The target is a NIPSNAP domain-containing protein from Alphaproteobacteria.

Target sequence: MIIEHRTYKIKPGKLNLLMDLYEKEGMAVHKEILGNQIGYFYTEIGPLNEIVHLYGYESLDDRAKRRKKLSQNEVWQKYITKAIDLIEYQESKILLPADFSAIK

Starting antibody Fv, with each chain numbered sequentially: VH: EVQLVQSGAEVKKPGESLKISCKGSGYTRTISLIGWVRQMPGKGLEWMGMIILNSGDAYYSEKFKVQVTISADKSISTAYLQWSSLKASDTAMYYCARRKNPDIRALYYWGQGTLVTVSS VL: DIVMTQTPLSLSVTPGQPASISCRSSQSLVDDNGKNRLHWYLQKPGQSPQLLIYEASNRASGVPDRFSGSGSGTDFTLKISRVEAEDVGVYYCMQNYTIHSTFGQGTKVEIK

The predicted pose of the binder on its target:
Amino acid sequence: MIIEHRTYKIKPGKLNLLMDLYEKEGMAVHKEILGNQIGYFYTEIGPLNEIVHLYGYESLDDRAKRRKKLSQNEVWQKYITKAIDLIEYQESKILLPADFSAIK
Amino acid sequence: EVQLVQSGAEVKKPGESLKISCKGSGYTRTISLIGWVRQMPGKGLEWMGMIILNSGDAYYSEKFKVQVTISADKSISTAYLQWSSLKASDTAMYYCARRKNPDIRALYYWGQGTLVTVSS
Amino acid sequence: DIVMTQTPLSLSVTPGQPASISCRSSQSLVDDNGKNRLHWYLQKPGQSPQLLIYEASNRASGVPDRFSGSGSGTDFTLKISRVEAEDVGVYYCMQNYTIHSTFGQGTKVEIK
Repeated sequence: MIIEHRTYKIKPGKLNLLMDLYEKEGMAVHKEILGNQIGYFYTEIGPLNEIVHLYGYESLDDRAKRRKKLSQNEVWQKYITKAIDLIEYQESKILLPADFSAIK
Repeated sequence: EVQLVQSGAEVKKPGESLKISCKGSGYTRTISLIGWVRQMPGKGLEWMGMIILNSGDAYYSEKFKVQVTISADKSISTAYLQWSSLKASDTAMYYCARRKNPDIRALYYWGQGTLVTVSS
Repeated sequence: DIVMTQTPLSLSVTPGQPASISCRSSQSLVDDNGKNRLHWYLQKPGQSPQLLIYEASNRASGVPDRFSGSGSGTDFTLKISRVEAEDVGVYYCMQNYTIHSTFGQGTKVEIK
């Protein structure tokens, strides 16, 4: 399994708005199409107004297929159209679990 | 100051591959949404799709989703538009464009365009 | 996809006279914040498109006040109070109400 670590910096004052929007309009289709959301977190202490998502995939090819299907979904597209205006910046990186990791 | 600088004009034959680029200049810590727009000779503007430069997330219009690949290299602030097999009907001017800031949601900064000519 | 229909497709104007361009969308462009996701662009001969009006009625920076936009929902209008020689080109409306933006067909404005 490979893990995608996505970090989102949300505009000041918009964190709860974005999380509410995600839950109501994007979460169901996001979880269904990507298939393995490990977690969705926001900062309590440290750099504020950040959301961290962790996703598992079988491979980079599996990720590419699933994210292409997500990008073509009309419900997701409607959510992203609204969400993108609340995001200050975002970044993504691919992680490999260590052999001793509880999540592999 | 934001500039979008596109790669130079291309003359190609049908069946050849091509990758054109759009490089942003100027610093930004904000989300960089780069759109691609086609203009066929003598025709109007057509939206092809967009990419979020920071994550590589791309979104395609239905017409172009199987015809091109939109990608990015965030380390050099560059978006790409790519064909695996060009057709004569791909002859057009291609523009990249982006928003000025989060409060102006319209495409504000435009590249100079890349003319792609595909002829047998 | 949201269809954007411009009228007229071609307009020949005597300098100093007003011009009006209509844009109609196949569905409402009003977002959850009450903003009209409709924008107007001018493409002068040999140039890249340039933003004139954003969100139906707001002039972009550096755009002369002879340009104005109006309308809401599905019907939008761009007006030029006094057409000048430098206003020649093709005018496009564009929606980004959805992530699949669409342009109108364009209105070519020429000087008589």

All structures and outcomes here are computational predictions about the binding interface, not measurements.

Q: Heavy Ser55, in CDR-H2, rests against target Gln90 and hydrogen-bonds to it. Is Ser55→Asp favourable or unfavourable for binding?

A: Strongly unfavourable, by prediction. The variant cannot be placed reliably on the target, so we have no new contacts to read. Perhaps a charged carboxylate fits poorly where a small, neutral hydroxyl sat. The starting design remains the parent, the one we build on.

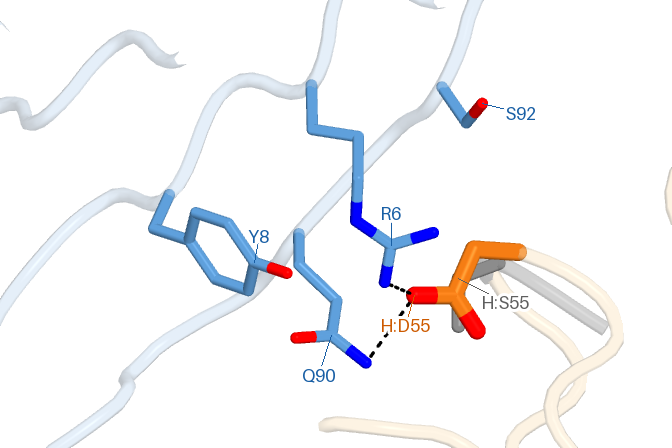
Heavy Ser55→Asp near target Arg6, Tyr8, Gln90 and Ser92, with the old side chain gray, the new one orange and target residues blue. Dashes in these pictures mark polar contacts in a single prediction; the description keeps to bonds found in a majority of the models.

Q: Heavy Thr30, in CDR-H1, only grazes target Glu88 and Tyr89. Is binding diminished in the Thr30→Arg variant?

A: No, predicted binding is about the same. Arginine forms a salt bridge with target Glu88, but the cost of drawing both charges out of water may cancel the gain. We keep the parent.

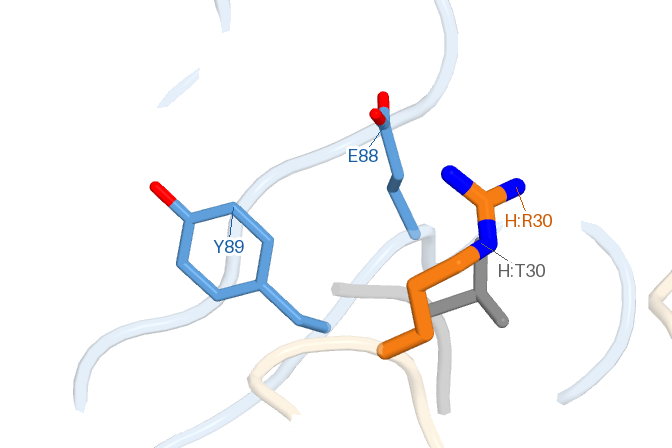
Heavy Thr30→Arg beside target Glu88 and Tyr89.

Q: Now pair heavy Thr30→Arg with heavy Ser32→Gln, at a CDR-H1 position with no lasting target contact. Does this variant show enhanced affinity over the parent?

A: Yes, predicted affinity is enhanced, and this becomes the parent. Heavy Arg30 now lies against target Tyr89. Heavy Arg29 gains a backbone hydrogen bond with target Gln90 and contact with target Glu91, while heavy Ile52 and Ser55 stop packing against that glutamine. Heavy Gln32 has no steady partner on the target, yet adding it separates this step from the previous one. It may help shape the loop, at least alongside the arginine.

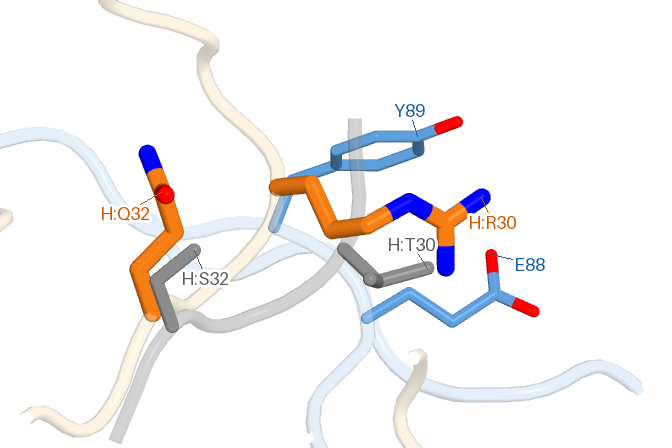
Heavy Thr30→Arg and Ser32→Gln with target Glu88 and Tyr89.

Q: Heavy Arg30 touches target Tyr89, and heavy Asp57, in CDR-H2, forms salt bridges with target Arg6 and Arg67. With Arg30→Thr and Asp57→Ile, would binding be weaker than the parent's, or stronger?

A: Much weaker, the prediction says. Threonine still touches target Tyr89, and isoleucine leans on target Arg67, but both salt bridges go, as does one between light Asp32 and target Lys82. Lost charge pairing is a likely cause, though this step does not separate the substitutions.

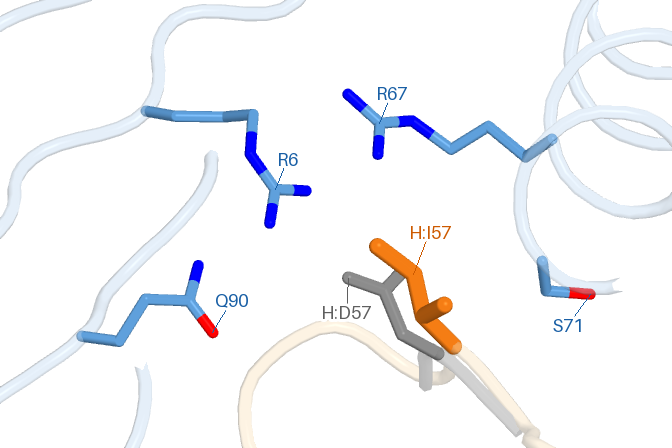
Heavy Asp57→Ile among target Arg6, Arg67, Ser71 and Gln90.

Q: Heavy Ile31, in CDR-H1, nestles against target Ile84, Ile87 and Glu88, with a backbone hydrogen bond to the last. Heavy Asp103, in CDR-H3, pairs with target Lys11. Can you tell me whether Ile31→Leu with Asp103→Ser improves or worsens binding?

A: It worsens modelled binding. Leucine keeps the backbone bond and touches target Ile84, Ile87 and Gln90, but serine loses the salt bridge. Heavy Arg29 also lets go of target Tyr89, Gln90 and Glu91. The missing charge, a shifted CDR-H1 or both could be responsible.

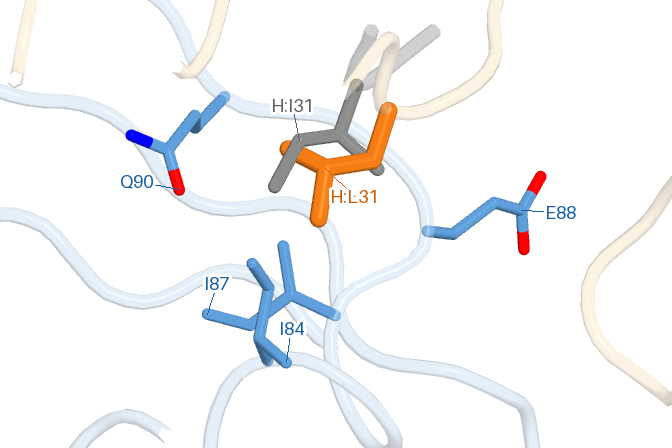
Heavy Ile31→Leu with target Ile84, Ile87, Glu88 and Gln90.

Q: Return to heavy Asp57 and its partners, target Arg6 and Arg67. Does Asp57→Pro alone damage binding?

A: It does; predicted binding suffers badly. Proline touches target Ser71 and pairs with neither arginine. New contacts form around target Gln90, while heavy Arg29 and Arg30 lose some of theirs. Proline may distort the loop, but like isoleucine it is also uncharged, which suggests that this basic patch needs an acidic partner.

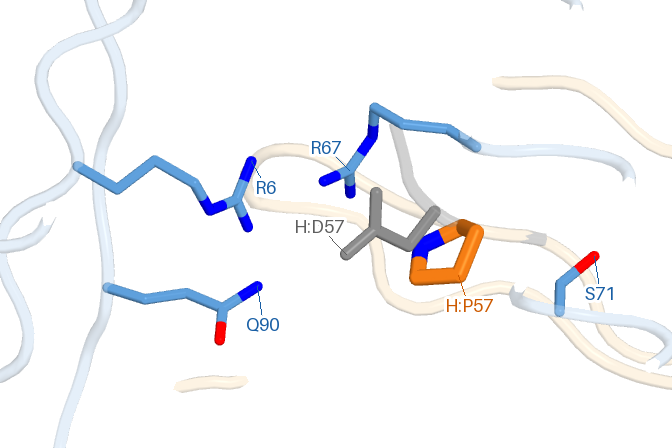
Heavy Asp57→Pro among target Arg6, Arg67, Ser71 and Gln90.

Q: Heavy Arg30 lies against target Tyr89, and heavy Ser55 hydrogen-bonds to target Gln90. Is Arg30→Thr with Ser55→Asp favourable or unfavourable?

A: Strongly unfavourable in the prediction, which yields no trustworthy arrangement of the complex. The aspartate did similar harm by itself, so it is the likelier cause.

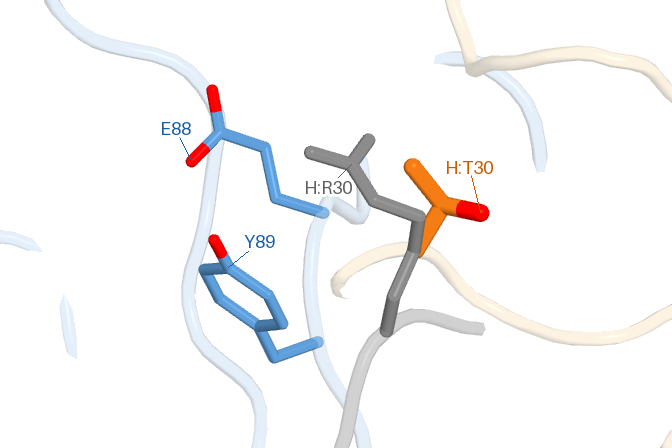
Heavy Arg30→Thr, laid onto the parent's pose, beside target Glu88 and Tyr89.

Q: In CDR-H3, heavy Asn101 makes no steady target contact, and heavy Pro102 just brushes target Lys11. Is binding diminished by Asn101→Thr with Pro102→Ala?

A: No; it is predicted to be enhanced, and both substitutions join the parent. Threonine still has no steady contact, while alanine settles against target Ile84. Removing proline may let the loop reach this hydrophobic side chain, but we cannot credit either substitution alone. There are apparent costs too: heavy Ile31 leaves target Ile84, heavy Arg105 stops packing against target Asp85, and light Asp31 comes near that same acidic residue.

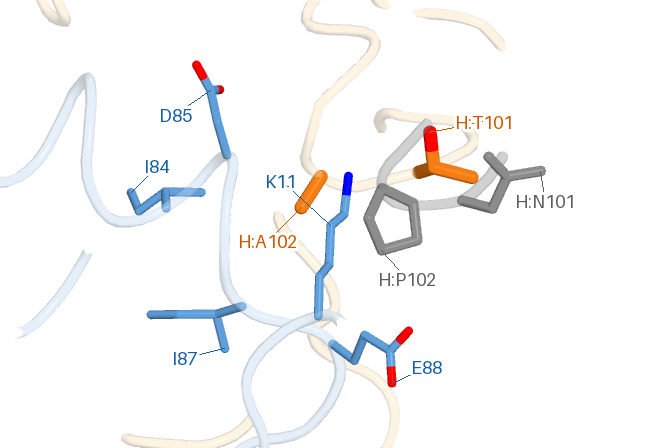
Heavy Asn101→Thr and Pro102→Ala with target Lys11, Ile84, Asp85, Ile87 and Glu88.

Q: Heavy Leu33, in CDR-H1, presses on target Ile84, and light Tyr97, in CDR-L3, skims target Thr81. Does heavy Leu33→Met with light Tyr97→Thr enhance affinity over the parent?

A: No, computed affinity is greatly diminished. Both new residues keep the old contacts, so these explain little. Elsewhere, heavy Tyr27 and Arg29 lose hydrogen bonds to target Glu91 and Gln90, respectively, which hints at an indirect disturbance of CDR-H1.

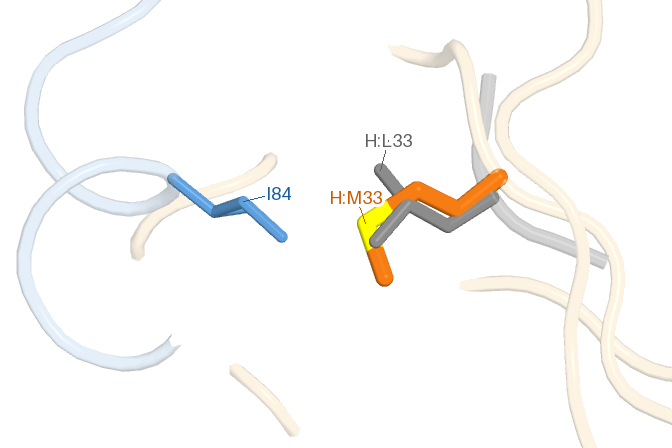
Heavy Leu33→Met beside target Ile84.

Q: Take heavy Arg30→Thr with heavy Ser55→Asp again, now on the parent with the altered CDR-H3. The old residues still meet target Tyr89 and Gln90, respectively. Would binding be weaker or stronger?

A: Much weaker, as modelled, and again no dependable pose emerges. Every variant with heavy Asp55 has fared this way, so the altered CDR-H3 does not seem to make it tolerable.

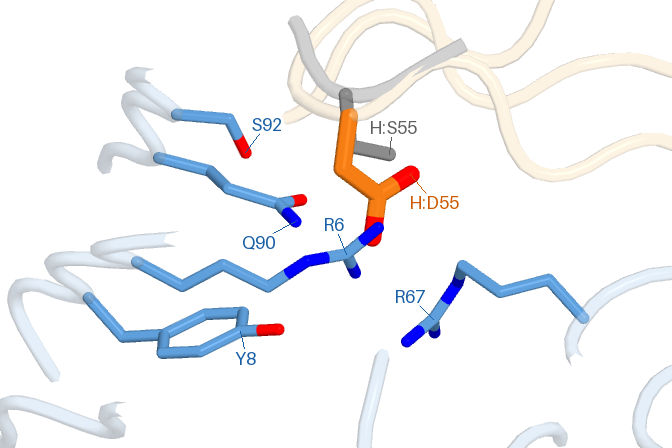
Heavy Ser55→Asp, laid onto the parent's pose, near target Arg6, Tyr8, Arg67, Gln90 and Ser92.

Q: Heavy Ile52, in CDR-H2, sits against target Ile84, and light Arg37, in CDR-L1, forms a salt bridge with target Asp85. Does heavy Ile52→Gly with light Arg37→Lys improve or worsen binding?

A: It sharply worsens predicted binding and leaves the placement uncertain. Glycine removes a hydrophobic side chain, while lysine keeps the charge but lacks arginine's reach and hydrogen-bonding geometry. Either might matter.

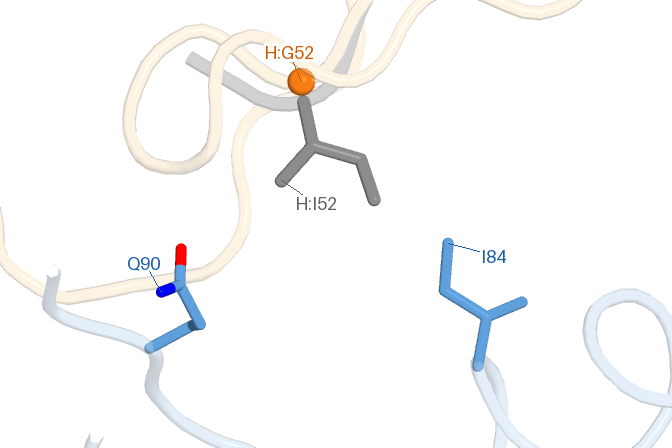
Heavy Ile52→Gly with target Ile84 and Gln90.

Q: Light Asn96, in CDR-L3, has no persistent contact with the target. Does Asn96→Ser damage binding?

A: It doesn't; predicted binding improves, and the variant becomes the parent. Serine makes only glancing contact with target Thr81, too little to explain the gain. A smaller side chain may simply fit the loop better.

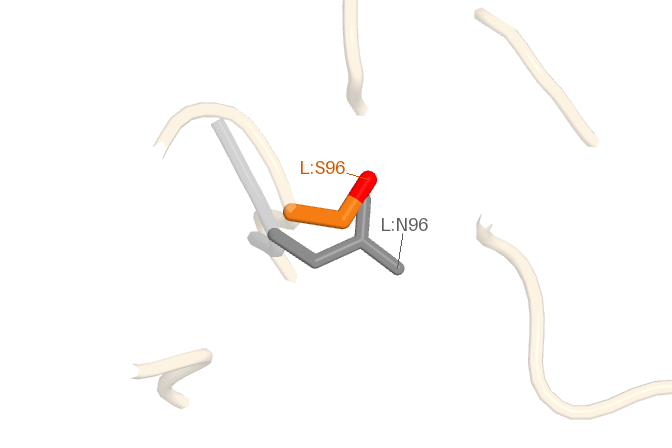
Light Asn96→Ser, with no target residue close enough to draw.

Q: Heavy Ile31 now lies against target Ile87 and Glu88 and keeps its backbone bond. Heavy Tyr59, in CDR-H2, rests on target Ser71 and Ile80 and hydrogen-bonds to target Trp76. Is Ile31→Val with Tyr59→Ser favourable or unfavourable?

A: It is computed to be strongly unfavourable, with no reliable structure to inspect. Both side chains shrink, so lost packing is plausible, but this step cannot divide the blame.

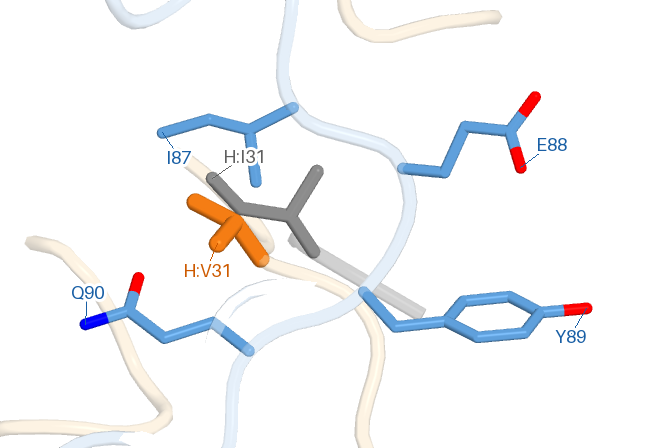
Heavy Ile31→Val, laid onto the parent's pose, with target Ile87, Glu88, Tyr89 and Gln90.

Q: Consider heavy Tyr59 alone, with its contacts to target Ser71, Trp76 and Ile80. Is binding diminished in the Tyr59→Ala variant?

A: Yes, predicted binding is greatly diminished, and the antibody finds no convincing position. Like serine, alanine lacks the ring and the reach of tyrosine, which probably supplies both packing and a well-placed hydroxyl against this helical surface.

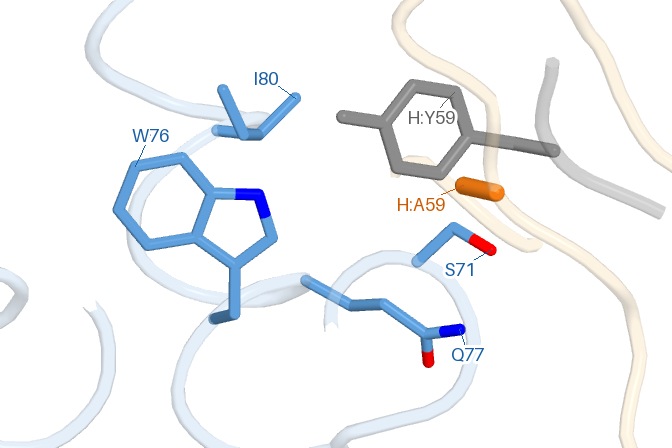
Heavy Tyr59→Ala with target Ser71, Trp76, Gln77 and Ile80.

Q: Heavy Tyr27, in CDR-H1, lightly touches target Glu91. Heavy Asn54, in CDR-H2, lies against target Gln90 and hydrogen-bonds to its backbone. Does Tyr27→Trp with Asn54→Val enhance affinity over the parent?

A: No, modelled affinity is much diminished. Tryptophan makes no steady contact, and valine still touches target Gln90 but loses the hydrogen bond. Leaving that backbone group unpaired may be costly, though the bulkier ring could contribute too.

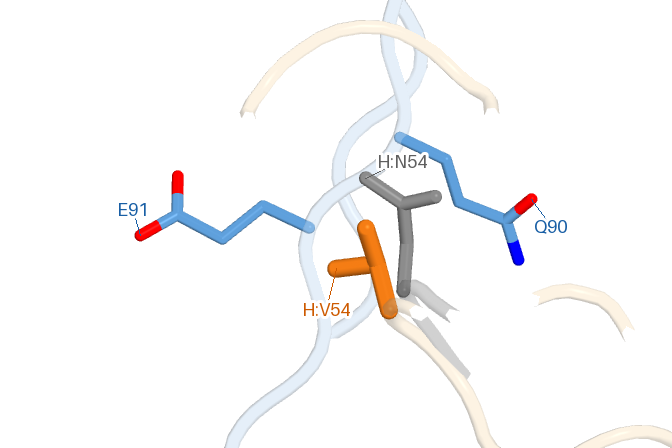
Heavy Asn54→Val beside target Gln90 and Glu91.

The best design overall carries heavy Thr30→Arg, Ser32→Gln, Asn101→Thr and Pro102→Ala, together with light Asn96→Ser. It is predicted to bind far better than the start, with a confidently modelled interface.

Its sequence: VH: EVQLVQSGAEVKKPGESLKISCKGSGYTRRIQLIGWVRQMPGKGLEWMGMIILNSGDAYYSEKFKVQVTISADKSISTAYLQWSSLKASDTAMYYCARRKTADIRALYYWGQGTLVTVSS VL: DIVMTQTPLSLSVTPGQPASISCRSSQSLVDDNGKNRLHWYLQKPGQSPQLLIYEASNRASGVPDRFSGSGSGTDFTLKISRVEAEDVGVYYCMQSYTIHSTFGQGTKVEIK

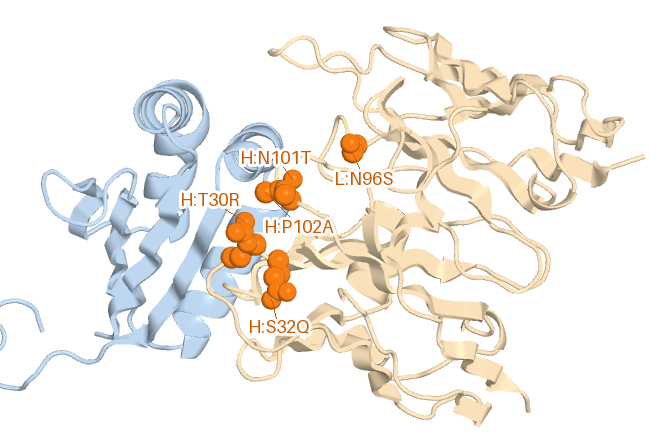
The whole final complex, with the target pale blue, the antibody pale orange and side chains that differ from the start as orange spheres.

So what does this target want? The predictions favour a CDR-H1 that lies along its strand, with heavy Arg29 and Ile31 bonding backbone to backbone with target Gln90 and Glu88, and heavy Arg30 against target Tyr89. They favour hydrophobic side chains at heavy 33, 52 and 102 around target Ile84, tyrosine at heavy 59, and small, neutral hydrogen-bonding residues at heavy 54 and 55.

The preferred design also matches charges: heavy Asp57 with target Arg6 and Arg67, heavy Asp103 with target Lys11, heavy Arg105 and light Arg37 with target Asp85, and light Asp32 with target Lys82. Light Ile99 and His100 cover target Gln77, and serine is preferred to asparagine at light 96 despite scant contact.

The clearest things to avoid, by these predictions, are aspartate at heavy 55, loss of the acid at heavy 57 and a small residue at heavy 59. Warnings about other positions rest on paired substitutions and are less certain.